Design review of a minibinder against cob(I)yrinic acid a,c-diamide adenosyltransferase

The target is cob(I)yrinic acid a,c-diamide adenosyltransferase from Thermoprotei, possibly a single domain of the protein. Its site is a mostly helical surface with a loop at one edge, mixing charged and hydrophobic side chains.

Target sequence: MKREHRGDDGFTDIARGRYPKDSPVVELVGELDELVAVLGLVRAVVERDNVLRDLGLELRKHQQLLMRIAGYVALGGEMSSVKPPIDDELVRSVEEEVECIWSRLKPMRKFLVPKGPLEAALMNYARTVCRRVERRAVKLFRDGYIAPPVYKYLNRLSDLLFVYTRYIHHLAGSGEEYLE

Starting 70-residue minibinder: SKEEYFRVKKALEKSEAFKKFKPKHFISVFIDAYLDNDGDIEKTAKDLIKAFPNLTEEQAKKIVEEIKAQ

Predicted complex (target, then binder):
């Protein structure tokens, strides 16, 4: 099988070469690729703001982890010799960050309606893509293809993106909008 | 303001007490807590120990004192 050298995501191509295009593996790898791309869009807007720039550095760390997860999934997950890139300690670290940021946020009275500023709106879009990635991963997790801490990380990452969204509103002094 | 955020960020980065703590998480919470409390040592430290369970009140107060001294 001949591989292309330019423009392709190596892990997406590996999965497509090993599995039918409609397989859960190919779909999950593709959706991980999309989440990484959407986080890149969030980075483009938050990195313009010197106060929000540090969020971009944190998102870069998660992009790297997601790409390692994509590789792990594409190469066989738990059915391979590839070590899962996420352990329990990393999951606990994400959980701790969520709680840390939450301590700065006011309690929610009702469900929130997403809105700007642009950085918050786009961060929340990334959260919804992350939740779709998590839903795509469920079958592979139940089948033992994905290690428990990898699946748990995807769940916790959506929580982190939510508190980042609210934190942008907090730092900007912009109001949040509630469902009436 | 953004100007105050950067001033406090620079001061925090110079703090020896903060460097020793080396938080695993987003440092903006330190800056935010400081600004929300107008640099009040006791109130800021109280917020920080709530946000960072491994941070002692003594460590938090020292960090805030070092920010104010800049």
């Amino acid at each position: 099988m001949k591989r292309e050298h330019r423009g392709d995501d190596g892990f997406t191509d590996i999965a497509r070469g090993r599995y039918p295009k409609d397989s859960p593996v190919v779909e999950l790898v593709g959706e991980l690729d999309e989440l990484v791309a959407v986080l890149g869009l969030v980075r483009a807007v938050v990195e313009r703001d010197n106060v929000l720039r540090d969020l971009g550095l944190e998102l870069r760390k998660h992009q790297q982890l997601l790409m390692r997860i994509a590789g792990y999934v594409a190469l066989g997950g738990e059915m391979s010799s590839v070590k899962p890139p996420i352990d329990d300690e990393l999951v606990r670290s994400v959980e701790e960050e969520v709680e840390c940021i939450w301590s700065r946020l006011k309690p929610m009275r009702k469900f929130l309606v997403p809105k700007g500023p642009l950085e918050a709106a786009l961060m929340n879009y990334a959260r919804t893509v992350c939740r779709r990635v998590e839903r795509r991963a469920v079958k592979l997790f139940r089948d033992g293809y994905i290690a428990p801490p990898v699946y748990k990380y995807l769940n916790r990452l959506s929580d982190l993106l939510f508190v980042y969204t609210r934190y942008i509103h907090h730092l900007a002094g912009s109001g949040e909008e509630y469902l009436e | 303001s953004k100007e105050e955020y950067f001033r406090v960020k620079k001061a925090l980065e110079k703090s020896e007490a903060f460097k020793k703590f080396k938080p695993k998480h987003f440092i903006s919470v330190f800056i935010d807590a400081y600004l929300d409390n107008d640099g009040d040592i006791e109130k800021t430290a109280k917020d920080l120990i709530k946000a960072f369970p491994n941070l002692t009140e003594e460590q938090a107060k020292k960090i805030v004192e070092e920010i104010k001294a800049q």

All structures and effects described here come from computational prediction, not measurement, and real binding may differ.

In the starting model, binder helix 1 lies against target N50, V51 and D54. A binder loop brings H25 to target E96 and F26 to target D54, L55 and Y167. Binder helix 3 crosses target C100, I101, R104, Y167, H170 and L171, while binder D47 pairs with target R104 and binder F52 rests on target C100. Each step mutates the parent sequence, meaning the best design up to that point, and is compared with it.

1. The mutation is R to K at position 7, in binder helix 1, where the arginine has no consistent contact with the target. Predicted affinity is essentially unchanged, and the parent sequence keeps R7. The lysine also stays clear of the target, as might be expected of a conservative swap away from the interface. Neighbouring binder F6 loses its contact with target N50 at no evident cost.

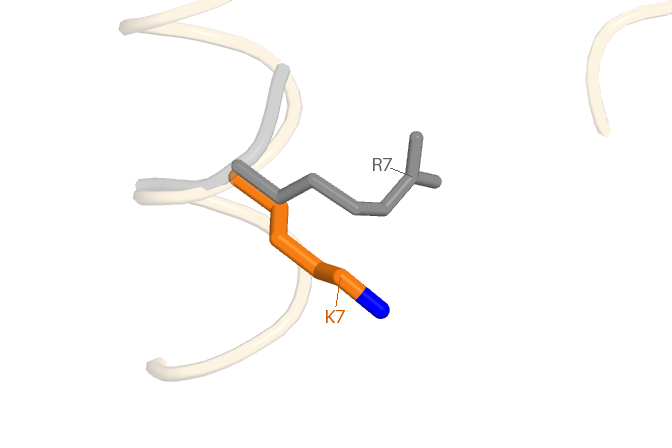
R to K at position 7, with the old side chain gray and the new one orange; target residues, blue in close-ups, are too distant to be drawn here. Here and below, any dashes link polar atoms that lie close in one sampled model; only those that persist from model to model count as bonds in the text.

2. Two mutations are made in binder helix 3: S to T at position 28 and D to S at position 36. S28 lies against target Y167 and hydrogen bonds to it, partly through the backbone, while D36 forms a salt bridge with target R104. The pair is expected to enhance affinity, and both enter the parent sequence. T28 now rests on target L171, S36 hydrogen bonds to R104, and Y167 gains packing from binder V29 and D32 plus a hydrogen bond from D32. The helix may sit better around this tyrosine, but neither mutation can be credited alone.

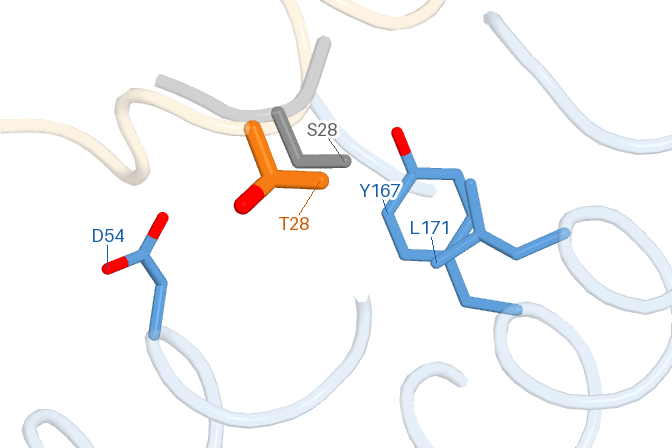
S to T at position 28, with target D54, Y167 and L171.

3. This step changes F to V at position 6, in binder helix 1, where the ring leans on N50 in the target loop. Predicted affinity rises, and V6 is carried forward. The valine touches the same asparagine, so the contacts do not explain the gain. Possibly a compact side chain is easier to accommodate beside this polar residue.

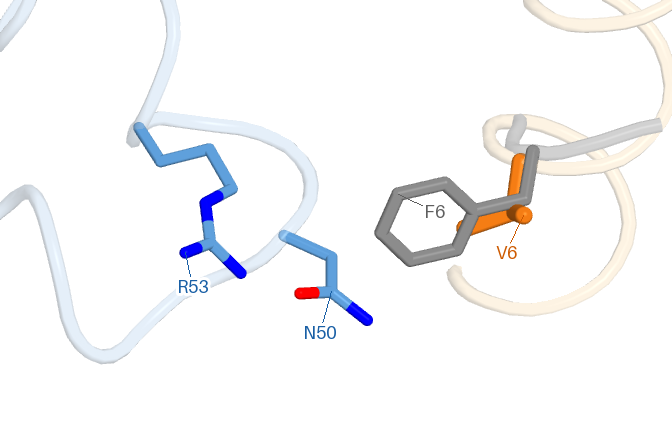
F to V at position 6, with target N50 and R53.

4. In the binder loop, H to G at position 25 removes a side chain that lies across target S93, E96 and E97. The variant comes out behind in the prediction, so H25 stays. Glycine only grazes target E58 and E97. Lost coverage of this polar, acidic patch is the likely cause, and a more flexible loop may contribute.

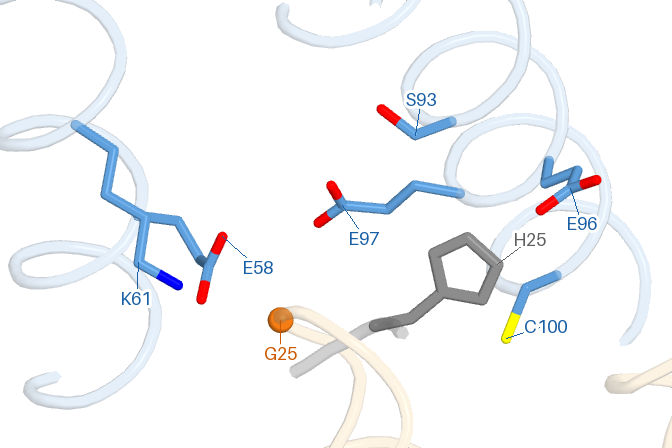
H to G at position 25, with target E58, K61, S93, E96, E97 and C100.

5. This step combines F to W at position 26 with D to F at position 32. F26, in the binder loop, contacts target D54, L55, E58, I101 and Y167. D32, in helix 3, forms a salt bridge with target R104, hydrogen bonds to Y167 and H170, and lies against Y167 and L171. Predicted affinity falls sharply, and neither mutation is kept. The binder can no longer be placed reliably, so its new contacts are unknown. Phenylalanine cannot reproduce the polar bonds of aspartate, and tryptophan may be too large for its space; either could be responsible.

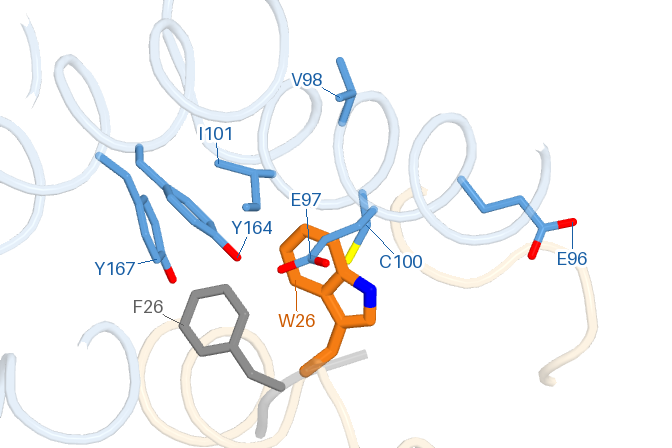
F to W at position 26, overlaid on the earlier design's pose, with target residues including E97, I101, Y164 and Y167.

6. The mutations are D to L at position 32 and K to H at position 50. Binder D32 bonds to target R104, Y167 and H170, whereas K50, in binder helix 4, only brushes target S103. The combination is predicted to be severely damaging, and the parent sequence stands. No dependable bound arrangement emerges. Replacing a well-connected carboxylate with a hydrocarbon seems the likelier cause, although this step does not separate the two mutations.

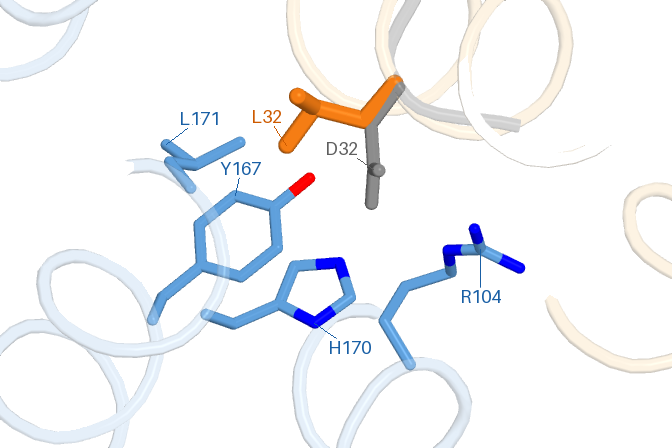
D to L at position 32, overlaid on the earlier design's pose, with target R104, Y167, H170 and L171.

7. The loop mutation F to L at position 26 replaces the ring that contacts target D54, L55, E58, I101 and Y167. Predicted affinity increases, and L26 joins the parent sequence. Leucine retains D54, L55 and Y167 while giving up E58 and I101. Fit may therefore matter more than reach: a smaller aliphatic group can still cover the hydrophobic L55 and Y167, perhaps with less crowding near the acidic residues.

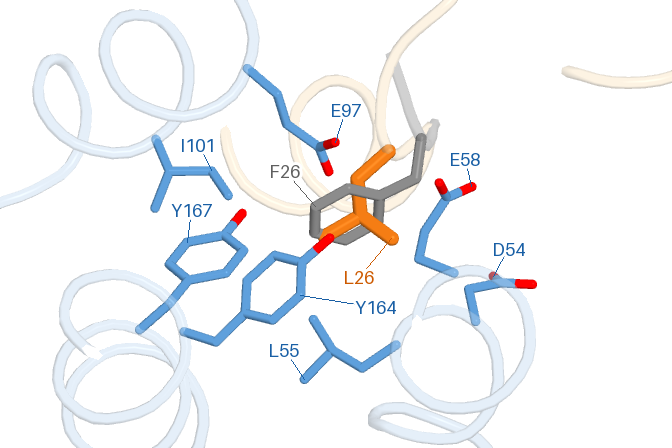
F to L at position 26, with target residues including D54, L55, E58, I101 and Y167.

8. This step makes P to E at position 23, a binder loop position with no persistent target contact. The mutation is expected to reduce affinity, and P23 is retained. Glutamate finds no steady partner either, so direct contacts offer no explanation. Proline may help shape the loop that presents binder H25 and L26, or added negative charge may be unwelcome near an acidic part of the target.

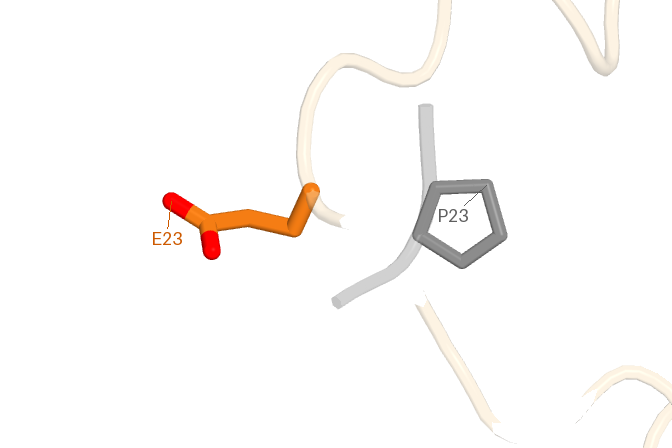
P to E at position 23, with no target residue near enough to draw.

9. In binder helix 3, S to V at position 36 replaces a serine that hydrogen bonds to target R104. The variant comes out far behind in the prediction and is dropped. Valine makes only glancing contact with R104, and a new salt bridge from binder K24 to target E89 does not make up the loss. Aspartate and serine both offer the arginine an oxygen and valine's side chain has none, which suggests that this position needs a polar partner for R104.

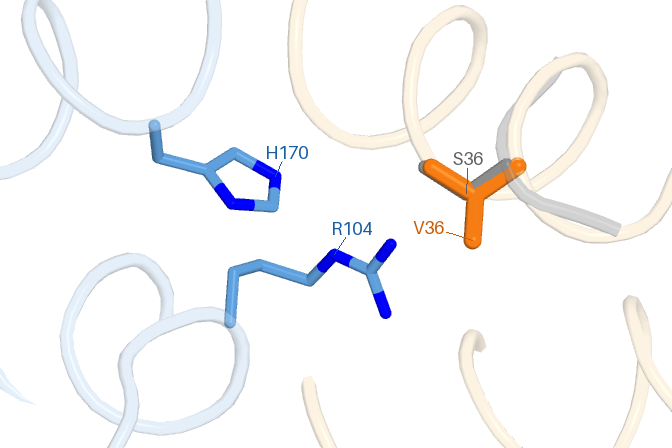
S to V at position 36, with target R104 and H170.

10. The mutation is H to L at position 25, where the histidine of the current parent sequence sits against target E96 and E97. Predicted affinity decreases, so histidine remains. Leucine touches both glutamates and also reaches target C100. Taken with the glycine result, this implies that filling the space is not enough, and that the polar imidazole ring probably suits the acidic surface better than a hydrocarbon does.

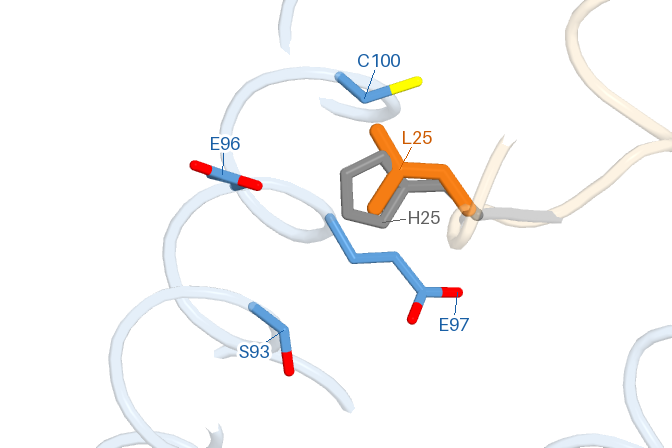
H to L at position 25, with target S93, E96, E97 and C100.

11. This step changes T to L at position 28, in binder helix 3, where threonine nestles against target Y167 and L171. Predicted affinity falls, and T28 is kept. Leucine holds both contacts and extends to target L55, but binder L26 loses its contact with Y167. The longer side chain appears to compete with L26 for the same hydrophobic patch.

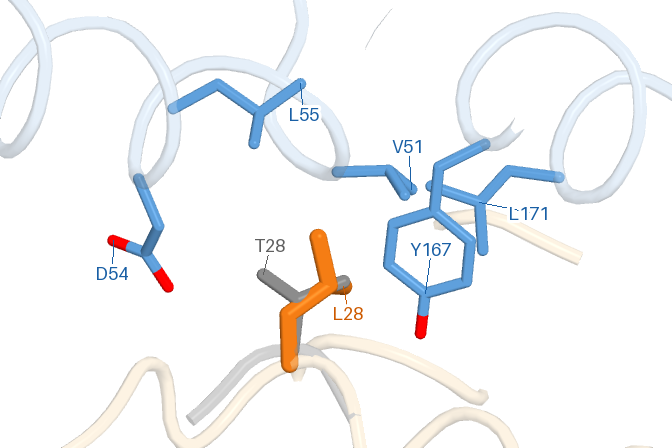
T to L at position 28, with target V51, D54, L55, Y167 and L171.

12. In binder helix 1, Y to D at position 5 replaces a ring that covers target N50 and V51. The mutation is expected to reduce affinity greatly and is not adopted. Aspartate touches only V51. The loss probably reflects a smaller packing surface, perhaps compounded by negative charge near target D54.

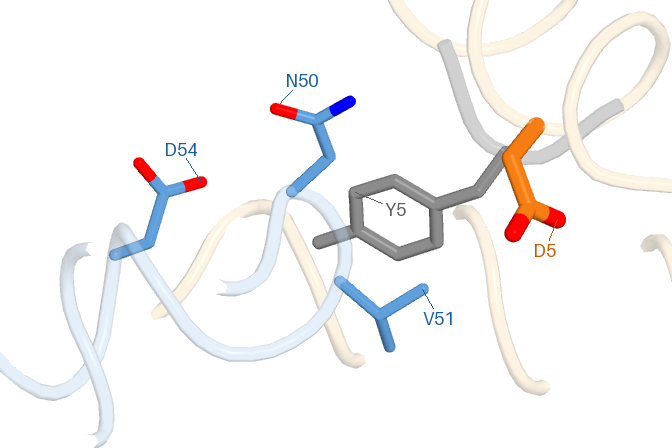
Y to D at position 5, with target N50, V51 and D54.

13. The mutation is K to T at position 50, in binder helix 4, where lysine just reaches target S103. It is predicted to be tolerated, with no clear gain, so the parent sequence keeps K50. Threonine makes the same marginal contact. This suggests a peripheral position and adds to the suspicion that losing binder D32 drives the result of step 6.

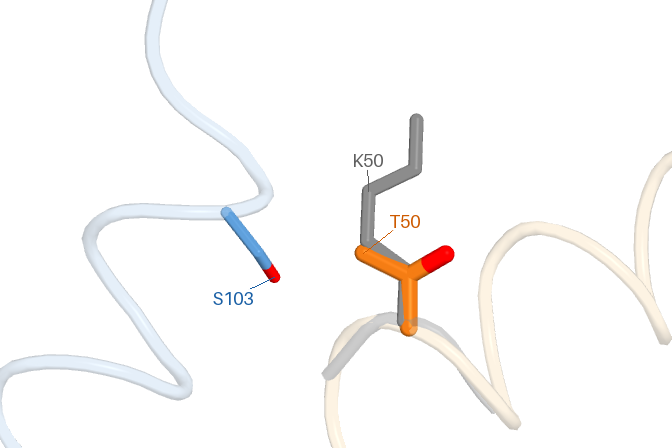
K to T at position 50, with target S103.

14. This step pairs K to Y at position 9 with V to W at position 29. K9, in binder helix 1, forms a salt bridge with target D54, and V29, in helix 3, sits among target C100, R104 and Y167. Predicted affinity decreases steeply, and both mutations are discarded. The prediction gives no trustworthy placement of the binder. Tyrosine removes a charge pair and tryptophan may overfill the valine's space, but their separate effects are unknown.

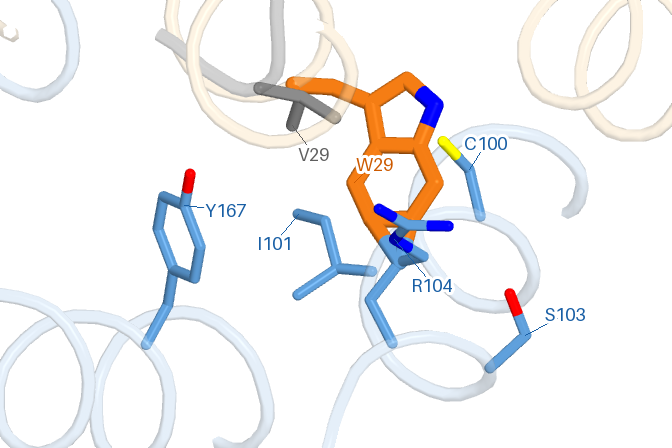
V to W at position 29, with target C100, I101, S103, R104 and Y167.

15. Near the start of binder helix 1, K to W at position 2 replaces a lysine that forms a salt bridge with target D49. The change is predicted to be highly damaging, and K2 stays. Tryptophan settles against target N50, while binder Y5 and V6 lose contact with that residue and binder T28 loses target Y167. Besides removing the charge pair, the large ring seems to displace its neighbours and disturb packing farther along the interface.

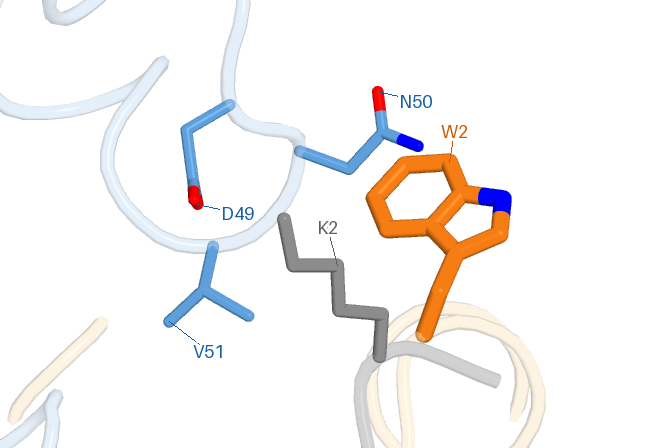
K to W at position 2, with target D49, N50 and V51.

16. The mutation is D to N at position 32, in binder helix 3, where aspartate pairs with target R104, hydrogen bonds to Y167 and H170, and touches L171. Predicted affinity falls by a wide margin, and D32 is retained. The variant has no well-defined position on the target. Because asparagine is nearly the same size and can still hydrogen bond, the result points to the charged carboxylate itself. That reading also fits steps 5 and 6, where phenylalanine and leucine occupy this position.

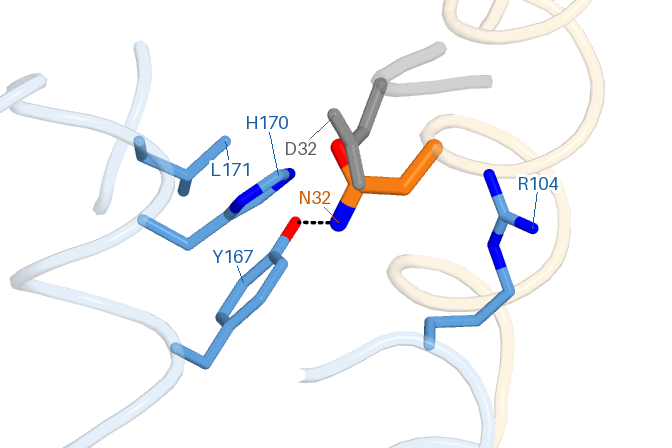
D to N at position 32, with target R104, Y167, H170 and L171.

The best design overall is the one from step 7. It carries F to V at position 6, F to L at position 26, S to T at position 28 and D to S at position 36. It comes out far ahead of the starting design in the prediction, and its interface is modelled with confidence.

Final sequence: SKEEYVRVKKALEKSEAFKKFKPKHLITVFIDAYLSNDGDIEKTAKDLIKAFPNLTEEQAKKIVEEIKAQ

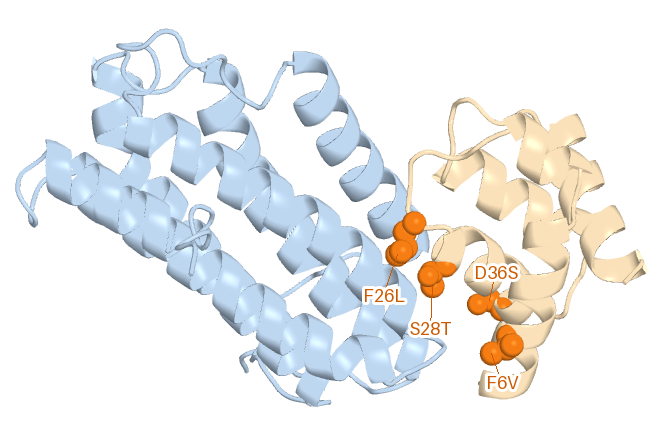
The whole final complex, with the target pale blue, the binder pale orange and the side chains that differ from the start shown as orange spheres.

For this target, the predictions favor a binder built around aspartate at position 32, facing target R104, Y167 and H170. They also favor a polar partner for R104 at binder position 36, such as serine. Beside this polar cluster, moderately sized side chains cover target L55, C100, Y167 and L171: leucine at binder position 26, threonine at 28 and valine at 29. The preferences for leucine over phenylalanine at 26 and threonine over leucine at 28 rest on single mutations, whereas position 29 is changed only in a pair. Binder I27, D47 and F52 contact target D54, R104 and C100 respectively, but remain untested.

Toward the target loop, the predictions favor lysine at binder position 2 opposite target D49, tyrosine at 5 over N50 and V51, and a compact valine at 6. Binder K9 pairs with target D54, though its contribution is not isolated. In the binder loop they favor histidine at 25 against target E96 and E97, and proline at 23 despite its lack of steady contact. Binder positions 7 and 50 accept lysine and threonine respectively. The changes to avoid are neutralizing position 32, putting hydrophobic residues at 25 or 36, stripping the side chain from 25, introducing acids at 5 or 23, and adding bulk at 2 or 28. Tryptophan at 26 or 29 is also suspect, on weaker evidence.